# Shaping a nanobody against AfsQ1

A methionine, with its long, flexible, sulfur-bearing side chain, lies on a helix of the bacterial transcriptional regulatory protein AfsQ1. That protein is our target, and the binder is a nanobody. All structures and binding outcomes here come from computation, not measurement.

Target sequence: MSEKKILFVDDEVQILQMLEEAFKLYDYKVLTAESAESALEILAKESIMVMFLDLKLPGMSGIDLCRQIRKKNQIAVIHALTGYSNFFGLLECRSAGFDDFFIKPVGLKALFKAAESAFEKIERWKVFEYDLA

Starting nanobody: QVQLQESGGGLEQPGGSLRLSCATSGVDLDSYIIGWYRQAPGKQRELVATFIVDDTIKYADFVEGRFTISRDNAKNTVYLQMNGLRPEDTAVYYCHAMGLDYSSGLYYQYWGQGTQVTVSS

Structure prediction before any mutation:
């Protein structure tokens, strides 16, 4: 079975630490980044197909990060996380290439369900012989 | 304040049964993801069974239908019925709860102290 990798990008370290602990205990390989730039460094080294991006990040926004990711990866399932004060609108998220979005605070059950659905989707797509790297 | 206390562990023969209990306080069983994990010597802690979305239950593959998670909301207690015990089930079993505090926006997780299950070879 392929290792199930998830990337979380959020500038709040305590949220990342808890998400890492929660998802690791459910057999996910979790990578975390505190900025868009750090996320891009990770993505240059790792093949990750399921992601959760906070829209408000220091420097480059989560919207801009998603656009950068989509230049090289049209297949990954990318979820937006946003607070009301940082909401950029549905059209902007969809045009950037997000597959779905969640308004903070978001419960762990919702995030687990989203991740499970994302991997089921990716697994189904393997029958098309895509290089998912 | 959230507290989790496990009980019901012990020594058992292969093929035997044990029922673990996790008494909770300060936990809303309908709002928290709550379940059982285990850790064998020298191994990483791993999920055994948990309640997730809308009382949906997830079991680890190694359970193979032998264990059943349940709960009694009136007693604030979560159970793990363990049947068909095998030597490889030997581990410390932990109750685990996690949830979101909507007032603070912070995620909390809690672990009990664990209860030892030993299945003789």
């Amino acid at each position: 079975m392929s290792e199930k990798k998830i990337l979380f990008v959020d500038d709040e370290v305590q949220i990342l630490q808890m998400l890492e602990e929660a998802f690791k205990l459910y057999d996910y390989k979790v990578l975390t980044a505190e900025s868009a730039e750090s996320a891009l460094e990770i993505l240059a080294k790792e093949s990750i197909m399921v992601m959760f991006l906070d829209l408000k990040l220091p420097g480059m926004s989560g919207i801009d990060l998603c656009r950068q990711i989509r230049k090289k990866n049209q297949i990954a399932v990318i979820h937006a996380l946003t607070g009301y004060s940082n909401f950029f609108g549905l059209l902007e998220c969809r045009s950037a290439g997000f597959d779905d979005f969640f308004i903070k605070p978001v419960g762990l059950k919702a995030l687990f369900k989203a991740a499970e659905s994302a991997f089921e989707k990716i697994e189904r797509w393997k029958v098309f012989e895509y290089d998912l790297a | 304040q959230v507290q989790l206390q496990e009980s019901g562990g012990g020594l058992e023969q292969p093929g035997g049964s044990l029922r673990l209990s996790c008494a909770t306080s300060g936990v809303d069983l309908d709002s928290y993801i709550i379940g059982w994990y285990r850790q064998a010597p020298g191994k990483q802690r791993e999920l055994v069974a948990t309640f997730i979305v809308d009382d949906t239950i997830k079991y680890a593959d190694f359970v193979e239908g032998r264990f059943t998670i349940s709960r009694d909301n009136a007693k604030n207690t979560v159970y793990l019925q363990m049947n068909g015990l095998r030597p490889e089930d030997t581990a410390v079993y932990y109750c685990h709860a996690m949830g979101l505090d909507y007032s603070s926006g912070l995620y909390y997780q809690y672990w009990g102290q664990g209860t030892q299950v030993t299945v003789s070879s």

Numbering runs sequentially along each chain, not by an antibody scheme. Edits are always in the binder, and each mutant is compared with the baseline, the best design so far.

## 1. Ile52Glu and Leu100Tyr

Computed against the starting design, Ile52Glu in CDR2 with Leu100Tyr in CDR3 is negative for binding. Neither design can be placed reliably on the target, so contacts offer no explanation. The start remains the baseline.

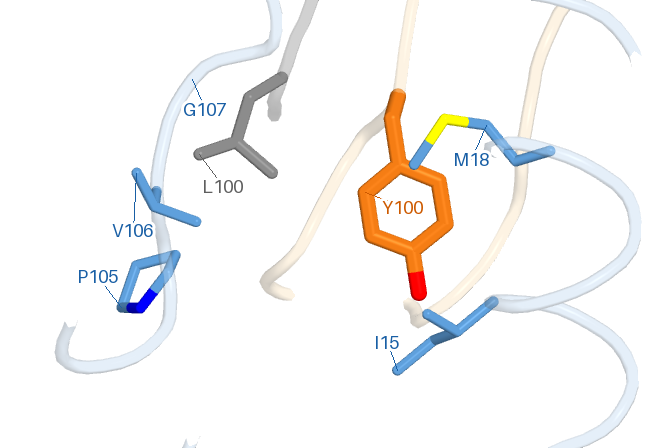
Leu100Tyr near target Met18, Pro105 and Val106, with the old side chain gray, the new one orange and target residues blue. Each close-up shows one of several predicted models, with close polar atoms joined by dashes; only those that persist from model to model count as bonds in the text.

## 2. Leu106Arg and Gln109Arg

Introducing Leu106Arg and Gln109Arg into CDR3 increases predicted affinity. A credible pose emerges: Arg106 hydrogen-bonds to target Gln14, and Arg109 forms a salt bridge with target Glu21. Long, positive side chains plausibly suit these polar helix residues. Both edits carry forward and share the credit.

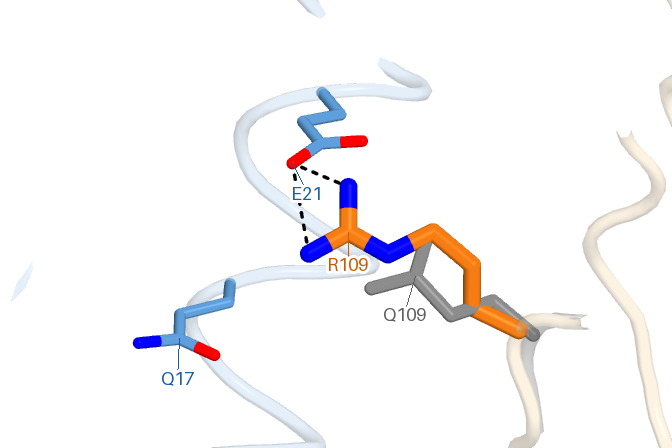
Gln109Arg near target Gln17 and Glu21, with the old binder laid onto the new pose.

## 3. Met98Ala, Tyr108Gln and Arg109Gln

The form with Met98Ala, Tyr108Gln and Arg109Gln is predicted to perform far worse than the baseline. In the baseline's CDR3, Met98 rests against target Met18, Glu21 and Ala22, Tyr108 grazes target Met18, and Arg109 pairs with target Glu21. The mutant has no dependable pose, perhaps because it gives up packing and charge together.

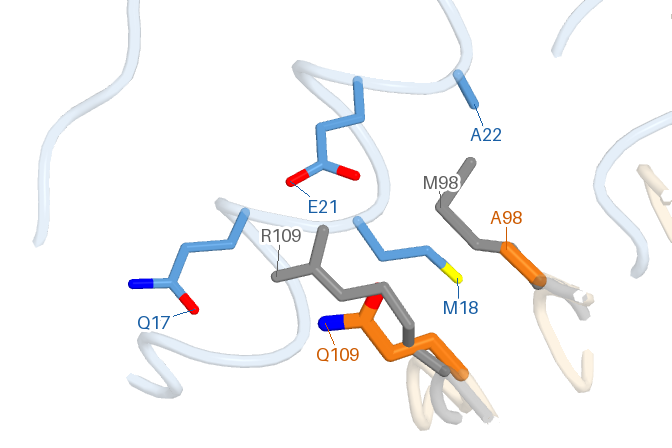
Met98Ala and Arg109Gln laid onto the earlier pose, near target Met18, Glu21 and Ala22.

## 4. Gly99Phe and Tyr107Ile

With Gly99Phe and Tyr107Ile in CDR3, modelled affinity is lower. Beforehand, Gly99 just reaches target Met18, while Tyr107 lies against target Ile15, Met18 and Leu108 and hydrogen-bonds to the backbone of target Val106. Afterwards the pose is uncertain. Isoleucine cannot supply a side-chain hydrogen bond, and phenylalanine may crowd the helix.

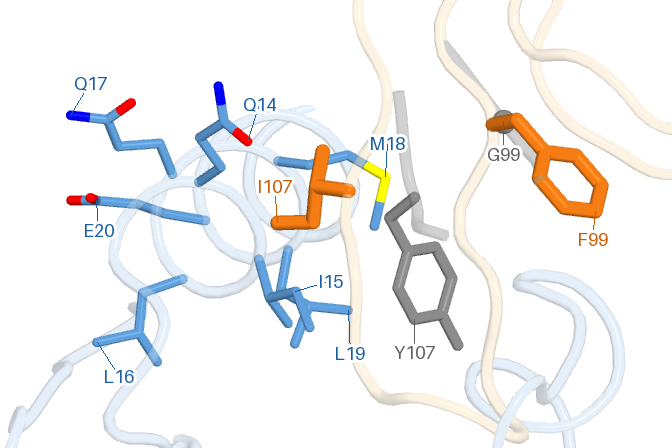
Tyr107Ile and Gly99Phe laid onto the earlier pose, near target Ile15, Met18 and Leu19.

## 5. Ile52Leu and Val53Pro

Set against the baseline, Ile52Leu with Val53Pro comes out better in predicted binding. In CDR2, Leu52 keeps target Leu25 and Tyr26 but releases target Phe112, which binder Ile33 picks up. Pro53 still meets target Lys109 and Phe112, without valine's backbone hydrogen bond to target Tyr26. Binder Leu47 and Asp54 gain packing against target Leu25 and Tyr26, respectively. The pair may seat the loop more snugly, and both edits stay.

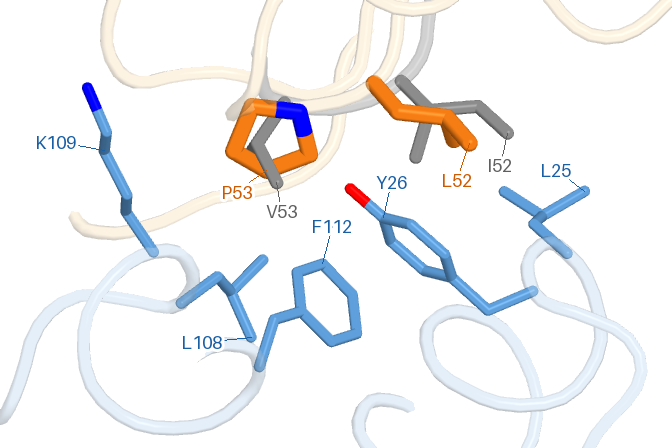
Val53Pro and Ile52Leu beside target Leu25, Tyr26, Lys109 and Phe112.

## 6. Tyr108Glu

Following Tyr108Glu, the target is expected to be bound far better. The tyrosine has no lasting contact and the glutamate only brushes target Met18, so direct contacts do not explain the gain.

Elsewhere, binder Leu100 reaches target Gly107, Tyr107 reaches target Leu19, and Arg106 recovers its hydrogen bond to target Gln14, while Leu47 leaves target Leu25. The edit may help CDR3 settle, and it joins the baseline.

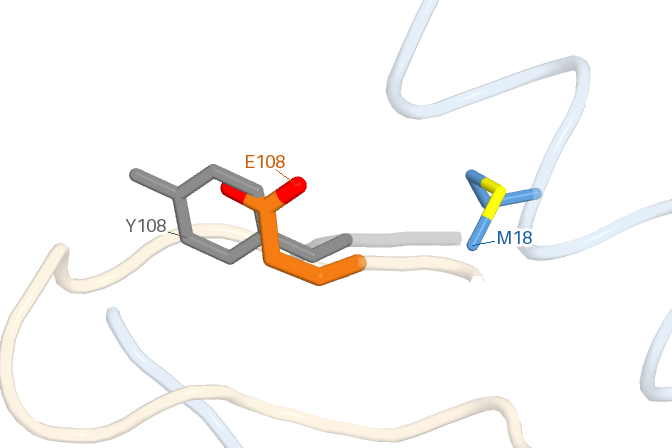
Tyr108Glu beside target Met18.

## 7. Pro53Asp and Gly105Asn

Pro53Asp with Gly105Asn computes as negative for binding. Proline's packing against target Lys109 and Phe112 gives way to faint contact with target Tyr26 and Lys109. Binder Ile33 loses target Leu25 and Leu108, and Asp54 loses its hydrogen bond to target Tyr26. New backbone hydrogen bonds and closer contact between CDR3's Asn105 and target Pro105 apparently cannot compensate.

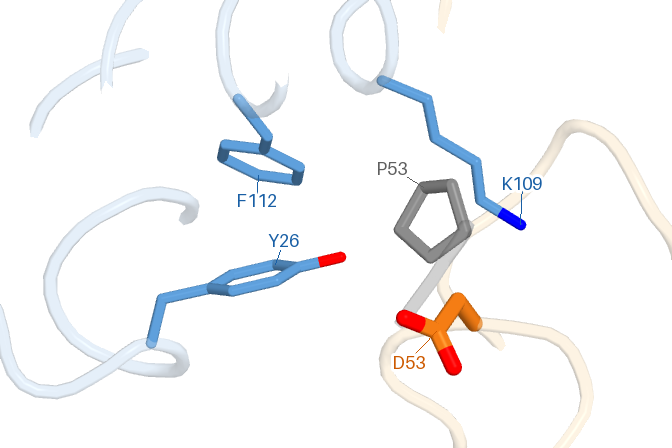
Pro53Asp near target Tyr26, Lys109 and Phe112.

## 8. Tyr107Phe

Introducing Tyr107Phe sharply decreases predicted affinity. Only a hydroxyl is removed, yet the hydrogen bond to the target's Val106 backbone disappears, along with packing against target Leu19, Val106 and Leu108. The ring retains only target Met18. Binder Leu100 and Arg106 also lose contacts, suggesting that the hydroxyl anchors both the ring and its loop.

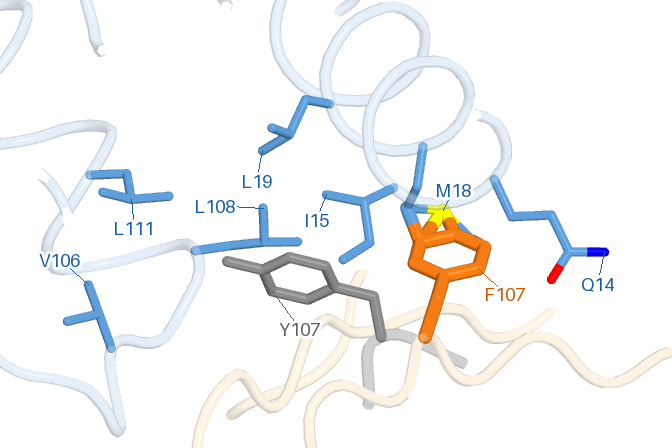
Tyr107Phe among target Met18, Leu19, Val106 and Leu108.

## 9. Tyr32Trp, Ile34Val and Arg109Lys

The form carrying Tyr32Trp, Ile34Val and Arg109Lys is predicted to perform better than the baseline. Binder Lys109 preserves the salt bridge to target Glu21 and adds packing against target Met18, plausibly through its hydrocarbon stem. The two CDR1 positions make no sustained contact before or after, though they could act indirectly. All three edits carry forward.

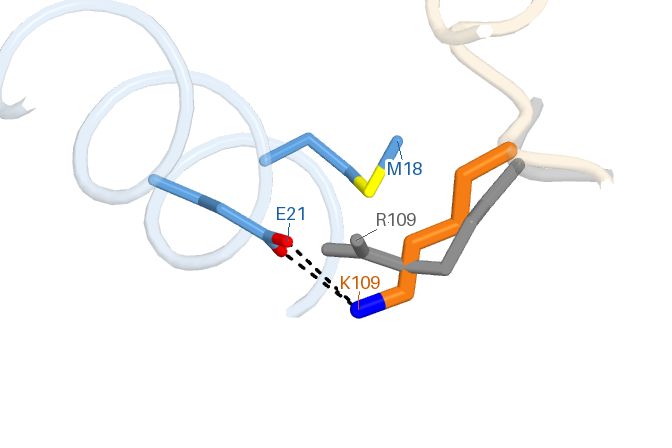
Arg109Lys beside target Met18 and Glu21.

## 10. Met98Phe, Leu100Tyr and Lys109Arg

For Met98Phe, Leu100Tyr and Lys109Arg together, modelled affinity is far lower. Each position sheds packing: Phe98 loses target Glu21, Tyr100 loses target Val106 and Gly107, and Arg109 loses target Met18. Binder Arg106 also parts from target Glu12 and Gln14. Rigid rings may fit here less well than pliable chains.

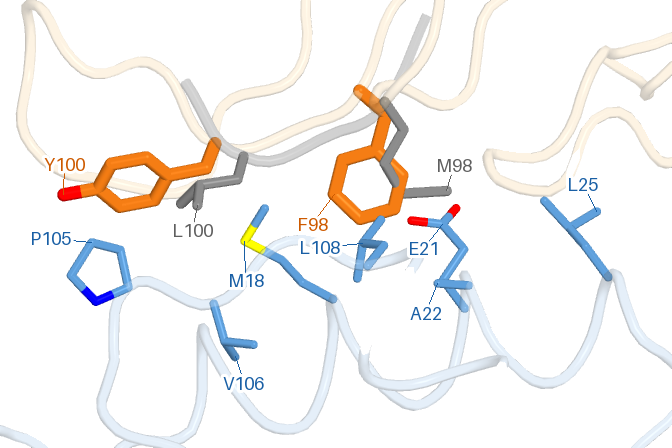
Met98Phe and Leu100Tyr near target Met18, Glu21, Ala22 and Pro105.

## 11. Ser31Lys, Ile33Pro and Met98Val

Relative to the baseline, Ser31Lys, Ile33Pro and Met98Val give far worse predicted binding. In the baseline's CDR1, Ser31 meets target Lys109, and Ile33 nestles among target Ala22, Leu25, Leu108 and Phe112. The mutant has no trustworthy pose. Lysine may repel lysine, proline may distort the backbone, and valine may lack Met98's reach to the target helix.

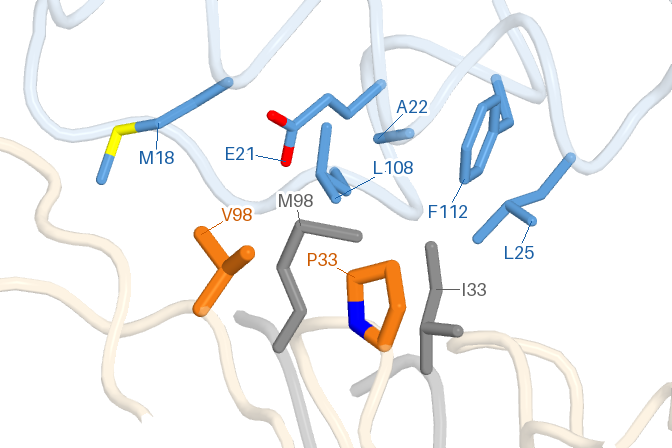
Ile33Pro and Met98Val near target Met18, Ala22, Leu25 and Phe112.

## 12. Leu100Ile

After Leu100Ile, the target is expected to be bound less well. Leucine spans the target loop at Pro105, Val106 and Gly107, whereas isoleucine misses the middle residue. New contact between binder Tyr102 and target Pro105 does not make up the difference. Since these side chains are isomers, branching position probably matters.

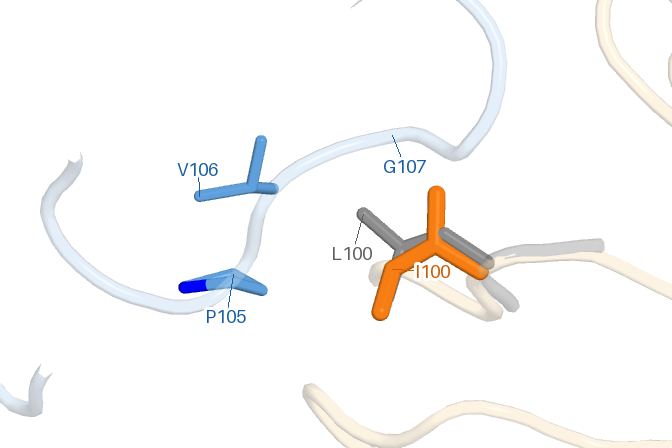
Leu100Ile beside target Pro105, Val106 and Gly107.

## 13. Asp30Leu and Tyr107Pro

The computed effect of Asp30Leu with Tyr107Pro is strongly negative for binding. Position 30 in CDR1 skims target Lys109 either way. Pro107 touches target Gln14 and Met18 but forfeits tyrosine's hydrogen bonds to target Gln14 and Val106, and most of its packing. Binder Leu100 and Arg106 lose contacts too, consistent with a loosened CDR3.

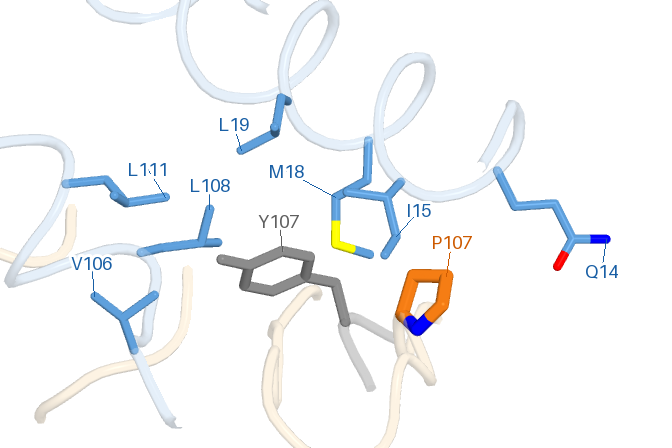
Tyr107Pro near target Gln14, Met18, Leu19 and Val106.

## 14. Asp54Gly, Tyr102Glu and Glu108Gln

Introducing Asp54Gly, Tyr102Glu and Glu108Gln leaves predicted affinity about unchanged. Gly54 gives up hydrogen bonding and packing with target Tyr26 but removes a negative charge near target Glu116, so the effects may cancel. Position 102 stays off the target, position 108 still grazes target Met18, and Arg106 loses its bond to target Gln14. The baseline stands.

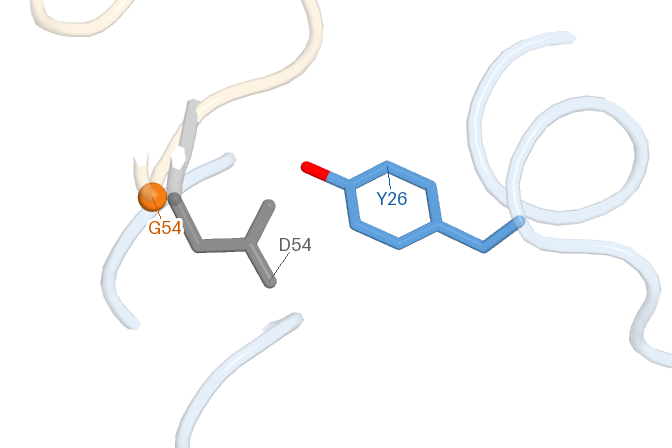
Asp54Gly beside target Tyr26.

## 15. Lys109Tyr

The Lys109Tyr form is predicted to perform worse than the baseline. Tyrosine maintains packing against target Met18 but cannot form the salt bridge with target Glu21, which points to the value of positive charge here.

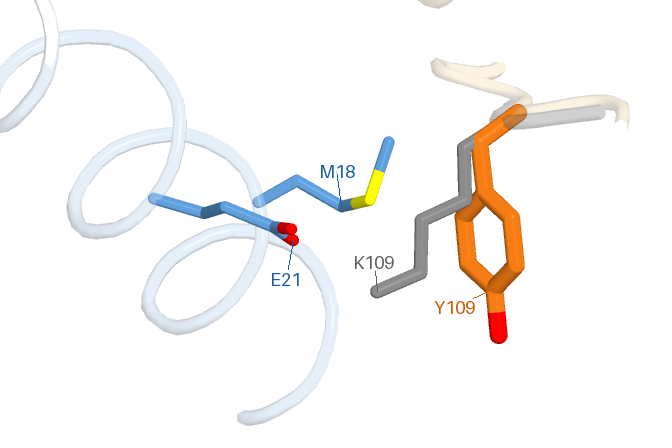
Lys109Tyr beside target Met18 and Glu21.

## 16. Leu52Phe, Gly105Trp and Tyr107Arg

With Leu52Phe, Gly105Trp and Tyr107Arg, modelled affinity is far lower. The pose shifts: Phe52 adds target Phe112, and Trp105 meets target Ile15 and Lys104. Arg107 pairs with target Glu21 but abandons target Leu19, Val106 and Leu108. A charged side chain probably suits that nonpolar patch poorly.

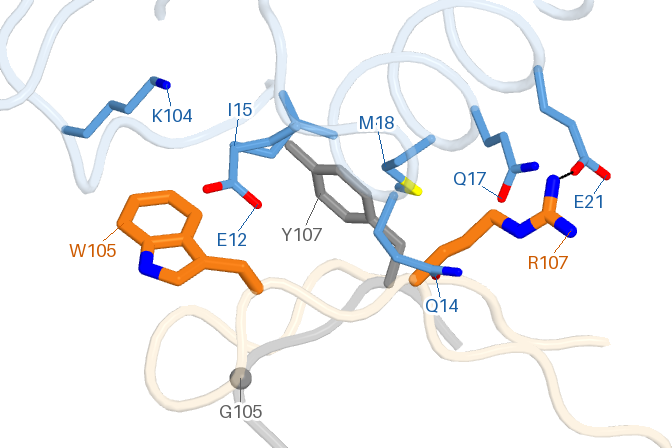
Tyr107Arg and Gly105Trp near target Ile15, Met18, Glu21 and Lys104, with the old binder laid onto the new pose.

## 17. Leu52Asn and Met98Arg

Compared with the baseline, Leu52Asn with Met98Arg comes out far worse in predicted binding. Asn52 gains a backbone hydrogen bond to target Tyr26 but loses target Leu25. Arg98 trades packing against target Met18, Glu21 and Ala22 for a salt bridge to that glutamate. Polar bonds seem a poor substitute for nonpolar packing here.

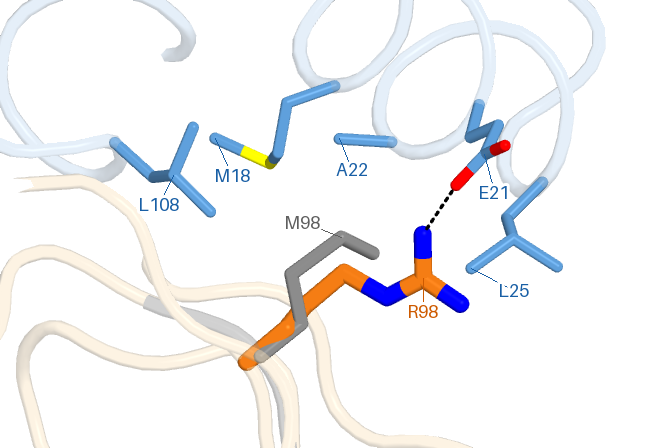
Met98Arg near target Met18, Glu21 and Ala22.

## What AfsQ1 wants from a binder

The best design is mutant 9, predicted to bind far better than the start, with a confidently modelled interface. It carries Tyr32Trp, Ile34Val, Ile52Leu, Val53Pro, Leu106Arg, Tyr108Glu and Gln109Lys.

Final sequence: QVQLQESGGGLEQPGGSLRLSCATSGVDLDSWIVGWYRQAPGKQRELVATFLPDDTIKYADFVEGRFTISRDNAKNTVYLQMNGLRPEDTAVYYCHAMGLDYSSGRYEKYWGQGTQVTVSS

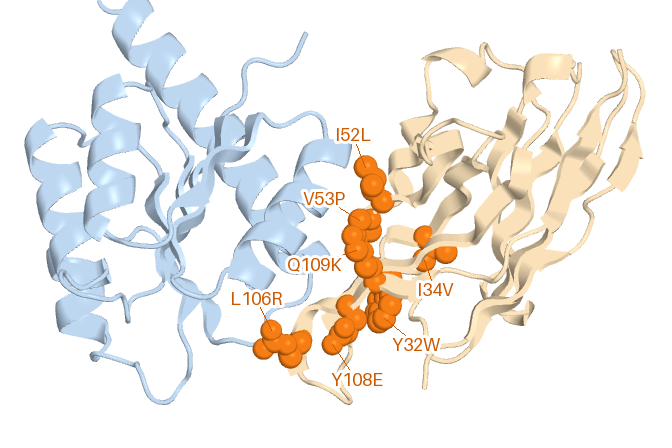
The final complex, with the target pale blue, the binder pale orange and side chains that differ from the start as orange spheres.

In CDR3, the predictions favor tyrosine at 107, its ring against target Met18 and its hydroxyl at the target's Val106 backbone. They also favor leucine at 100 along that target loop, and a positive residue at 109 facing target Glu21. At binder position 108, glutamate far outdoes tyrosine, though glutamine may also serve.

Evidence from combined edits is less direct. It supports flexible Met98 against the target helix, Arg106 toward target Glu12 and Gln14, and nonpolar Ile33, Leu52 and Pro53 over target Leu25, Tyr26 and Phe112.

The predictions argue against removing binder Tyr107's hydroxyl, changing the branching at 100, neutralizing 109, or exchanging nonpolar packing for charged or polar groups, even when new bonds appear.